# Editing an antibody Fv against an Mrr-like domain

The target is a bacterial restriction system protein Mrr-like N-terminal domain-containing protein.

Target sequence: MTRYDLPDILYKAIKDMGGQTNIIDVCKYVWEKYKTDLQHSGDLFYSWQYDIRWAATELRKSGRMKAAEISPRGIWEIV

Starting Fv, numbered sequentially along each chain: VH: QVQLQESGPGLVEPSGTLSLTCAVSGGSISSEYPWTWVRQTPGTGLEWIGEIDYAEDTVYNPSLKSRVTISVDKSKNQFSLKLSSVIAADTAAYYCARLPYRPFEKAYWGQGTLVTVSS VL: DIQMTQSPSSLSASVGDRVSITCRASQNINPFLNWYQQKPGKAPKLLINAASFLQSGVPSRVSGSGSGTDFTLTISSLQSEDFATYYCQQTAIDPSTFGQGTKVEIK

The two are predicted to dock like this:
């Protein structure tokens, strides 16, 4: 797994959680589901919490996630 | 090197709003790292309050949830904390910080500021 | 939330002693554990991050070890500058949480 896998993983995680979620809950979901994969992913294992925020920015750039100023504080929402 | 400095009133009345600012120098607030508030009391120790990143996404400790607002002023290279409806238990030393996850990353802490909730 | 339990709460030791401080997490957080030293009136100073990675400028007598839920900070030969309070912090899952601290005092 690399950082470039995280946008699709994050999108699916938010979708599985009803299309909107808070950042704490989605990070718990990703850790619970992918921790074994992350453990075998080299540097991503240490940096994934930063890289998930980068993934959110990538989803916003591609129009798959709502802009931060549109969503409630601390909430990530897919389009 | 990144340096952090807290400022704000040291005394707040009960039910009022605690308001602090952290000035960042030697680095940009718009970097990809989250910017963090932590508080400390002699009785409860260190408590993570929450953080904000360059996209202005916020994460708050659920224990403080609806009372906390963290915001950023990119033009001043500062981030801030507001804690509403304060009680005596909110008396603490408040620190702004940039805390590490990756191996060998540095931590940057402000020097801390004491805020007392008293009438 | 992940609870962090440090032990002991305090200890008394002499210069030259070997001391160990433990942190136990309520679930597997490996390797996302930091160790801090704090002296009165100062912000915490990071000693170790990611369980075992010694920060630049920290003496080699300080080490971190452990895995899963159990982590140890060891000072192999205590020096006068090591008398302080030590905290662990988990960074695996928000909200980040700290241990309650261990005060290391001169005997």
């Amino acid at each position: 797994m690399t950082r470039y896998d995280l946008p699709d993983i994050l999108y699916k995680a938010i979708k599985d959680m009803g299309g909107q979620t808070n950042i704490i809950d989605v990070c718990k979901y990703v850790w619970e589901k992918y921790k074994t994969d992350l453990q075998h992913s080299g540097d991503l294992f240490y940096s994934w919490q930063y890289d998930i925020r980068w993934a959110a920015t990538e989803l916003r750039k591609s129009g798959r996630m709502k802009a931060a100023e549109i969503s409630p504080r601390g909430i990530w929402e897919i389009v | 090197q990144v340096q952090l400095q807290e400022s704000g009133p040291g005394l707040v009345e009960p039910s009022g709003t605690l308001s602090l600012t952290c000035a960042v120098s030697g680095g940009s607030i718009s970097s990809e790292y989250p910017w963090t508030w932590v508080r400390q009391t002699p009785g409860t120790g260190l408590e993570w309050i929450g953080e904000i990143d360059y996209a202005e996404d916020t994460v708050y400790n659920p224990s403080l949830k609806s009372r906390v607002t963290i915001s950023v002023d990119k033009s001043k290279n500062q981030f801030s904390l507001k804690l509403s409806s304060v009680i005596a238990a909110d008396t603490a030393a408040y620190y702004c910080a940039r805390l590490p996850y990756r191996p060998f990353e540095k931590a940057y802490w402000g020097q801390g500021t004491l805020v007392t909730v008293s009438s | 939330d992940i609870q962090m339990t440090q032990s002991p709460s305090s200890l008394s030791a002499s210069v030259g002693d070997r001391v160990s401080i433990t942190c136990r997490a309520s679930q597997n957080i490996n390797p996302f554990l930091n160790w801090y030293q704090q002296k009165p009136g100062k912000a915490p100073k990071l000693l170790i991050n990611a369980a075992s990675f010694l920060q630049s400028g920290v003496p080699s007598r300080v080490s971190g070890s452990g895995s899963g839920t159990d982590f140890t900070l060891t000072i192999s030969s205590l020096q006068s500058e090591d008398f302080a309070t030590y905290y662990c912090q988990q960074t695996a899952i928000d909200p980040s949480t700290f241990g309650q601290g261990t005060k290391v005092e001169i005997k």

All structures and changes in binding here are computed predictions, not measurements.

## CDR-H3, CDR-H1 and the light-chain loops

Trial 1. Heavy Glu105 hydrogen-bonds to and rests against target Tyr50. Light Phe32 lies on target Trp31, Phe45 and Tyr46, while light Ala92 grazes target Trp48 and Gln49. What does heavy E105G with light F32Y/A92K do?

Prediction: The variant underperforms the parent, here the starting design, in silico and has no reliable placement. Losing the glutamate or adding polar groups beside the aromatic patch could each be responsible.

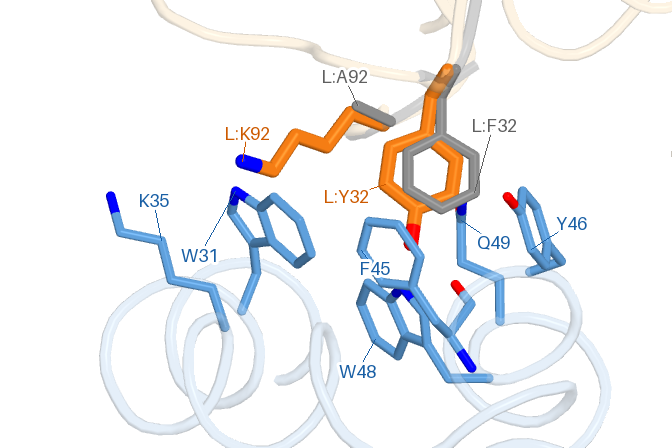
Light F32Y/A92K overlaid on the parent's pose near target Trp31, Phe45 and Tyr46, with old side chains gray, new ones orange and target residues blue. Throughout, dashed lines are the polar contacts of just the one model drawn; the discussion ignores those that don't recur across predictions.

Trial 2. Heavy Arg102 in CDR-H3 leans on target Ser47 and Tyr50. How does heavy R102N compare?

Prediction: The modelled interface deteriorates, and the pose becomes uncertain. Asparagine probably lacks the reach and charge that let arginine lie along an aromatic ring.

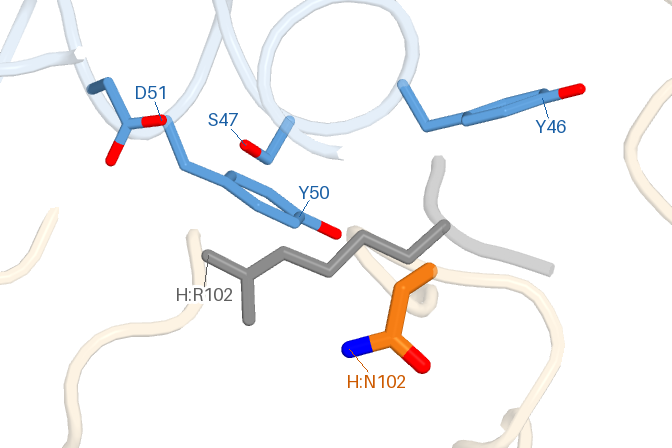
Heavy R102N overlaid on the parent's pose near target Ser47, Tyr50 and Asp51.

Trial 3. Heavy Tyr33 in CDR-H1 also touches target Tyr50. What follows from heavy Y33L?

Prediction: The score is about level, so the parent stays. Leucine keeps the contact, and heavy Arg102 adds one with target Tyr46. A nonpolar side chain seems sufficient here.

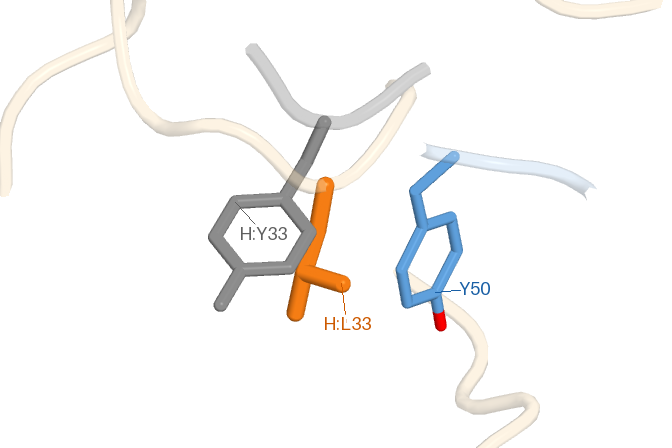
Heavy Y33L beside target Tyr50.

## CDR-H2 and other loop positions

Trial 4. Heavy Asp57 forms a salt bridge with target Arg60, hydrogen-bonds to Trp76 and nestles against Ile23 and Trp76. Light Asn30 brushes target Trp31 and Phe45, which light Phe32 covers along with Tyr46. How does heavy D57E with light N30E/F32N fare?

Prediction: Predicted affinity decreases, with no dependable pose. The longer acid may fit poorly, or the aromatic patch may miss its phenylalanine partner.

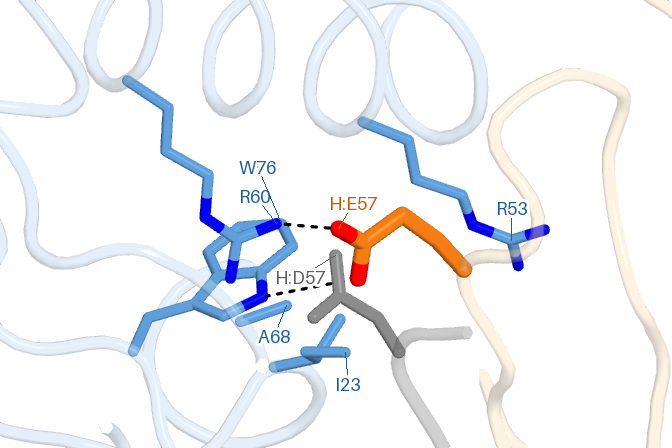
Heavy D57E near target Ile23, Arg60 and Trp76.

Trial 5. Heavy Ala55 sits at the edge of target Thr57, Arg60 and Ala68. Heavy Pro103 meets target Tyr46, and heavy Glu105 bonds to target Tyr50. What comes of heavy A55K/P103F/E105S?

Prediction: The variant is inferior by the score and cannot be placed with confidence. A lysine near target Arg60 may be repelled, though either CDR-H3 edit could also matter.

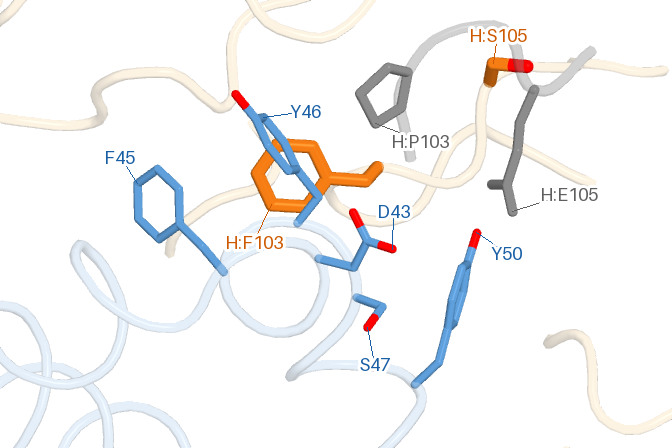
Heavy P103F/E105S overlaid on the parent's pose near target Tyr46 and Tyr50.

Trial 6. Heavy Asp53 lies against target Arg53 in a salt bridge, while light Asn28 only skims target Trp31. What about heavy D53K with light N28Q?

Prediction: The modelled interaction gets weaker, and its geometry is unresolved. Putting a positive charge opposite an arginine is the likelier cause, although it is not tested alone.

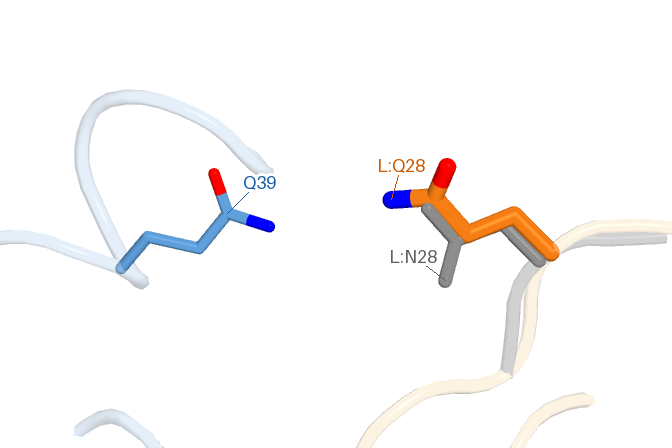
Light N28Q overlaid on the parent's pose near target Gln39.

## Around target Tyr50 and Ile24

Trial 7. Heavy Leu99 in CDR-H3 hydrogen-bonds to target Tyr50 through its backbone. What is the effect of heavy L99P?

Prediction: The modelled interface improves greatly, and this variant becomes the parent. Proline itself hardly reaches Tyr50, but heavy Tyr101 trades its contact with target Gln49 for one with Ser47 and a hydrogen bond to Asp51. Heavy Tyr33 and Pro62 slip off target Tyr50 and Ile24, respectively. Because proline restricts the backbone, the gain may come from loop shape.

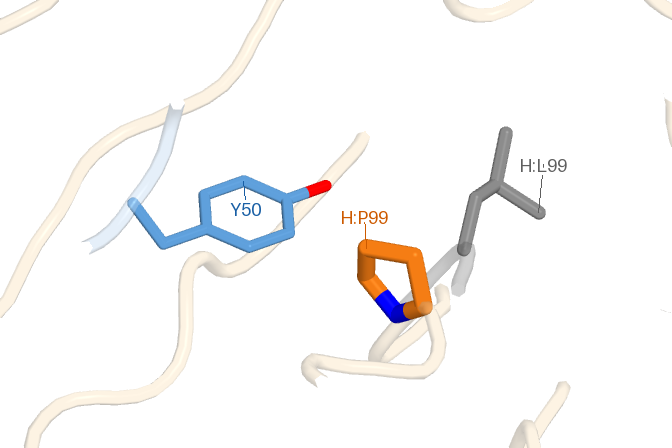
Heavy L99P beside target Tyr50.

Trial 8. Heavy Pro34 rests on target Tyr50, heavy Pro100 grazes it, and light Asp94 lies against target Ile24. How does heavy P34I/P100G with light D94L perform?

Prediction: Predicted affinity increases sharply, and all three edits are carried forward. The new residues keep the same partners. Heavy Pro62 returns to target Ile24, heavy Arg102 gains contact with target Tyr50, and light Phe32 reaches target Trp48, while heavy Tyr101 gives up its new contacts. Leucine plausibly suits nonpolar Ile24, and glycine may relax CDR-H3, but no edit can be credited separately.

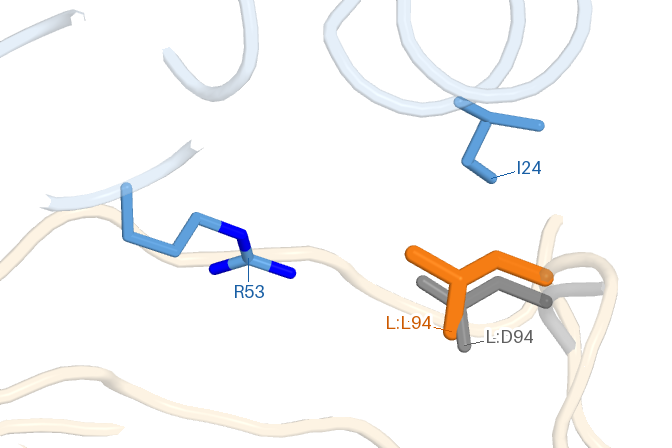
Light D94L near target Ile24 and Arg53.

## Heavy-chain acids and target arginines

Trial 9. Heavy Glu32 and Glu51 form salt bridges with target Arg3 and Arg53, respectively. What happens with heavy E32W/E51Y?

Prediction: The variant is far inferior by the score. The tryptophan finds no lasting partner, the tyrosine touches and hydrogen-bonds to target Arg53, and light Phe32 leaves target Trp48. Neutral rings apparently cannot replace this charge pairing.

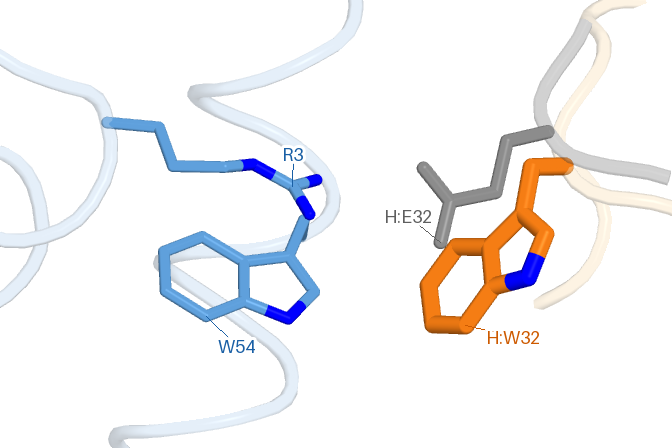
Heavy E32W near target Arg3 and Trp54.

Trial 10. Heavy Asp57 engages target Ile23, Arg60 and Trp76. Light Phe53 sits on target Tyr46, and light Leu94 on target Ile24. Where does heavy D57N with light F53P/L94F lead?

Prediction: The modelled interaction gets much weaker. The asparagine hydrogen-bonds to target Thr57, Arg60 and the Arg53 backbone, but makes no salt bridge and leaves Ile23 and Trp76. Heavy Asp53 loses its salt bridge too. Light Pro53 has no stable contact, while light Phe94 touches target Ile24 and Cys27. The lost ion pairs are a plausible cause.

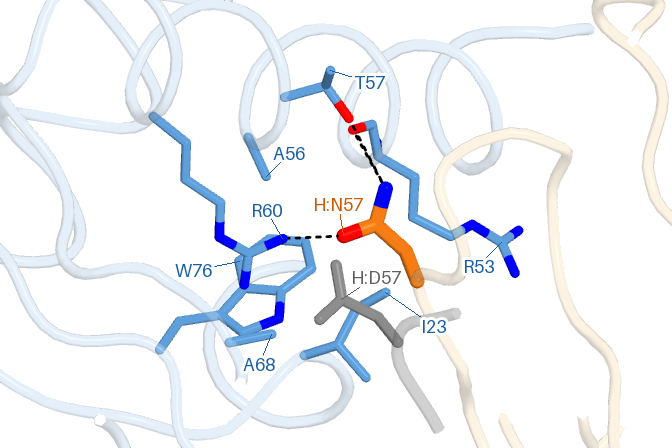
Heavy D57N among target Arg53, Thr57, Arg60 and Trp76.

Trial 11. Heavy Asp57 pairs with target Arg60 while fitting against Ile23 and Trp76. What does heavy D57E do alone?

Prediction: It underperforms by a wide margin in silico. Glutamate keeps the salt bridge and the hydrogen bond to Trp76 but loses the close fit against Ile23 and Trp76. Light Pro31 and Phe32 also lose target Tyr46 and Trp48, respectively. The extra methylene may shift the whole Fv, suggesting that length matters even when charge is kept.

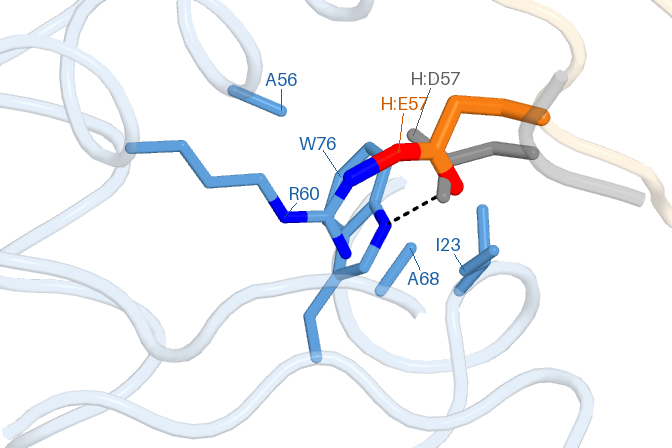
Heavy D57E near target Ile23, Arg60 and Trp76.

Trial 12. Heavy Asp57 faces target Arg60, heavy Tyr60 touches target Arg73, and light Phe32 contacts target Trp31, Tyr46, Trp48 and Gln49. How does heavy D57R/Y60S with light F32G compare?

Prediction: The modelled interface deteriorates severely, leaving no trustworthy pose. Repulsion from target Arg60 and the removal of two aromatic rings may all contribute.

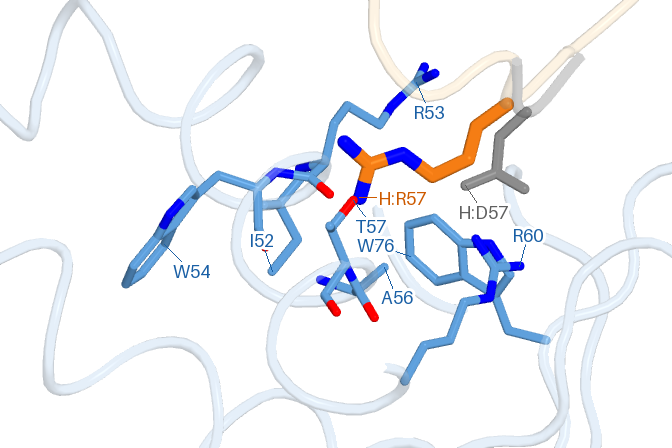
Heavy D57R overlaid on the parent's pose near target Arg53, Arg60 and Trp76.

## Around target Trp31

Trial 13. In CDR-L3, light Ala92 brushes target Trp48 and Gln49, and light Ile93 lies on target Lys28 and Trp31. What results from light A92L/I93F?

Prediction: The variant is superior by the score and becomes the parent. Leucine now reaches target Trp31, and phenylalanine keeps both of isoleucine's partners. Together they probably bury more of the tryptophan ring.

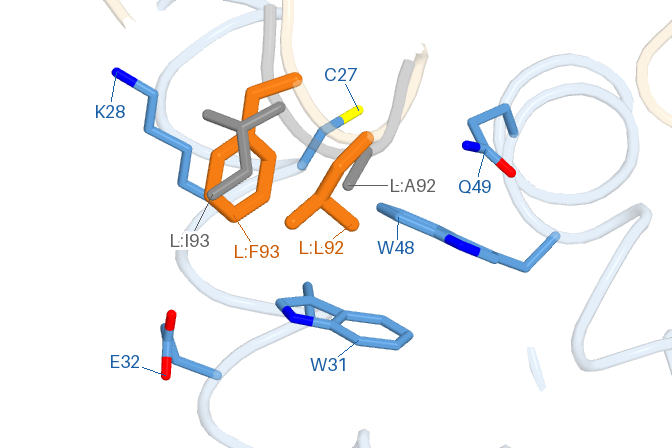
Light A92L/I93F near target Lys28, Trp31 and Trp48.

Trial 14. Heavy Tyr54 hydrogen-bonds to target Thr57, and light Phe32 sits against target Trp31, Phe45 and Trp48. What about heavy Y54K with light F32M?

Prediction: Predicted affinity holds roughly steady, and the parent stays. Lysine has no persistent contact, while methionine keeps target Trp31 and Phe45. Heavy Tyr33 and Tyr101 regain target Tyr50 and Gln49, respectively. Methionine's flexible, nonpolar chain seems a workable substitute for the ring.

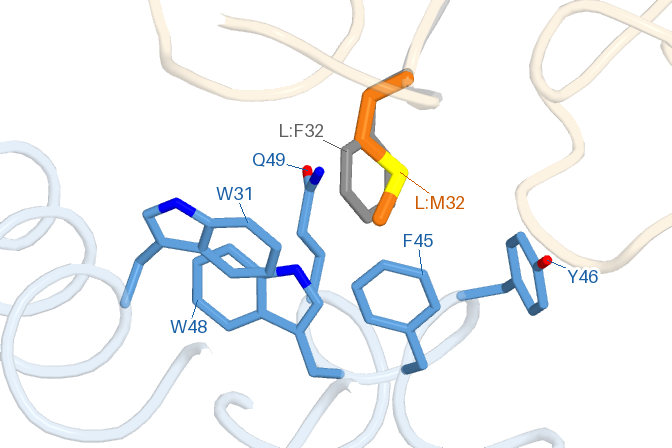
Light F32M near target Trp31, Phe45 and Trp48.

Trial 15. Heavy Asp53 pairs with target Arg53, light Phe32 covers the target Trp31 patch, and light Leu94 touches target Ile24. How does heavy D53Y with light F32I/L94F fare?

Prediction: Predicted affinity decreases. The tyrosine spreads over target Tyr50, Arg53 and Trp54, the isoleucine touches only Tyr46, and the phenylalanine meets Ile24, Gln49 and Arg53. Heavy Glu56 gains a salt bridge to target Arg60, but heavy Glu32 loses its own to target Arg3. The new contacts seemingly fail to offset the lost aspartate and the exit of light position 32 from its patch.

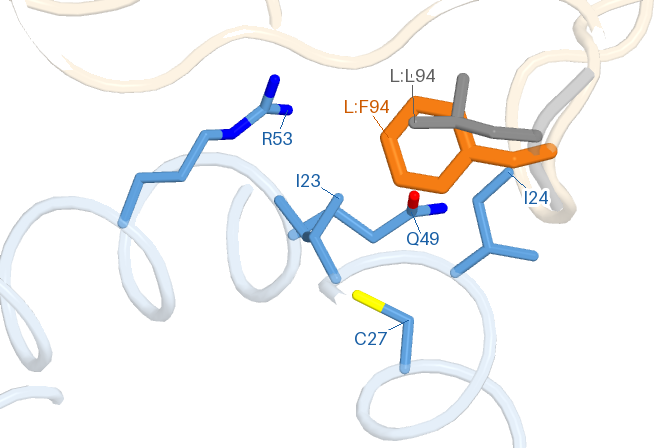
Light L94F near target Ile24, Gln49 and Arg53.

Trial 16. Light Leu92 rests on target Trp31. What does light L92I do?

Prediction: The two perform alike in silico, so leucine stays. Isoleucine keeps the contact and adds a backbone hydrogen bond to target Gln49, while heavy Glu105 no longer presses on target Tyr50. Either branched side chain appears adequate.

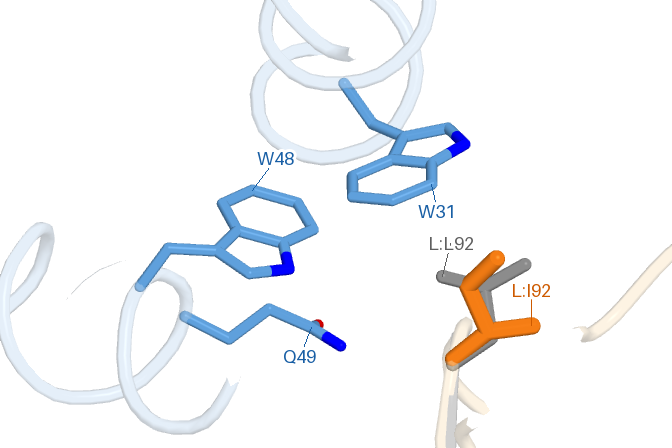
Light L92I near target Trp31 and Gln49.

## Around target Tyr46

Trial 17. Heavy Pro103 lies against target Tyr46. What follows from heavy P103E?

Prediction: The modelled interaction is essentially unchanged, and proline stays. Glutamate still touches Tyr46 but comes close to the like charge of target Asp43. The contacts do not explain why this carries no evident cost.

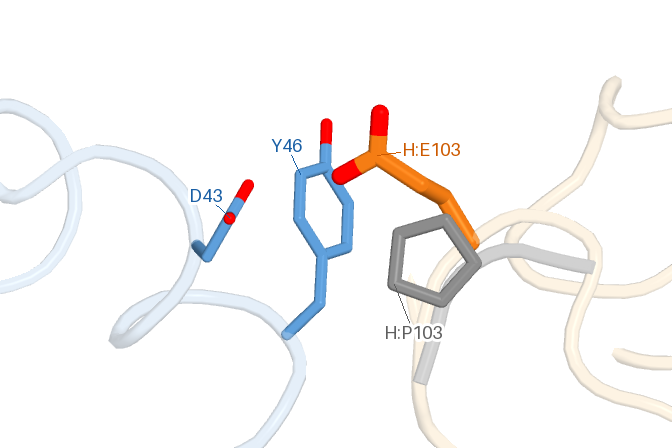
Heavy P103E near target Asp43 and Tyr46.

Trial 18. Heavy Glu105 bonds to target Tyr50, light Phe53 touches target Tyr46, and light Leu94 touches target Ile24. How does heavy E105D with light F53R/L94D compare?

Prediction: The score is much the same, and the parent is kept. Heavy Asp105 and light Arg53 make no stable contacts, light Asp94 still meets target Ile24, and light Leu92 gains a backbone hydrogen bond to target Gln49. These positions look tolerant, which cautions against crediting D94L for the gain in trial 8.

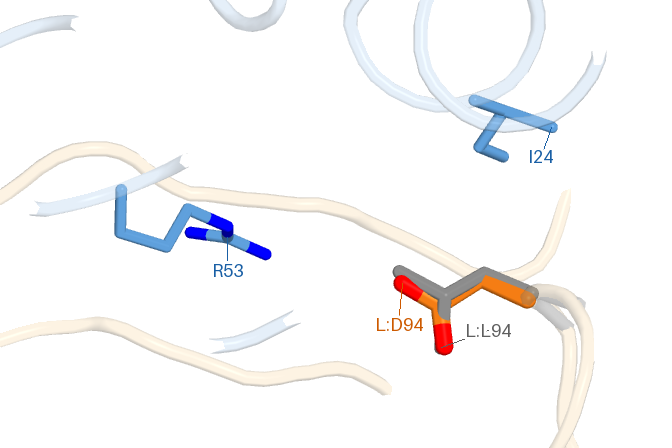
Light L94D near target Ile24 and Arg53.

## The resulting design

The best design comes from trial 13 and carries heavy P34I/L99P/P100G with light A92L/I93F/D94L. It far outperforms the start in silico, and its interface is predicted with confidence.

Final sequence: VH: QVQLQESGPGLVEPSGTLSLTCAVSGGSISSEYIWTWVRQTPGTGLEWIGEIDYAEDTVYNPSLKSRVTISVDKSKNQFSLKLSSVIAADTAAYYCARPGYRPFEKAYWGQGTLVTVSS VL: DIQMTQSPSSLSASVGDRVSITCRASQNINPFLNWYQQKPGKAPKLLINAASFLQSGVPSRVSGSGSGTDFTLTISSLQSEDFATYYCQQTLFLPSTFGQGTKVEIK

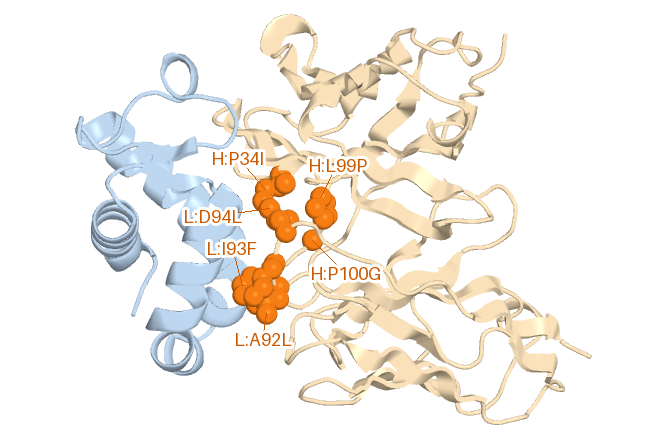
The final complex, with the target pale blue, the binder pale orange and side chains that differ from the start as orange spheres.

## What this target wants

The predictions favor acids opposite the target's arginines: heavy Glu32 at Arg3, heavy Glu51 and Asp53 at Arg53, and heavy Asp57 at Arg60. The evidence is clearest for the short aspartate at heavy 57, which also fits against target Ile23 and Trp76. The other acids are only tested in combinations.

Around target Tyr50, they favor proline at heavy 99 and arginine at heavy 102, with heavy Ile34 and Gly100 supported as part of a group. Around target Trp31, they favor nonpolar bulk: phenylalanine or methionine at light 32, leucine or isoleucine at light 92, and phenylalanine at light 93. Heavy 33, 54, 103 and 105 and light 53 and 94 each accept at least one alternative.

The predictions argue against lengthening heavy Asp57 or swapping heavy Arg102 for asparagine. Less directly, they also disfavor neutralizing or reversing the paired acids and placing small or polar residues at light 32.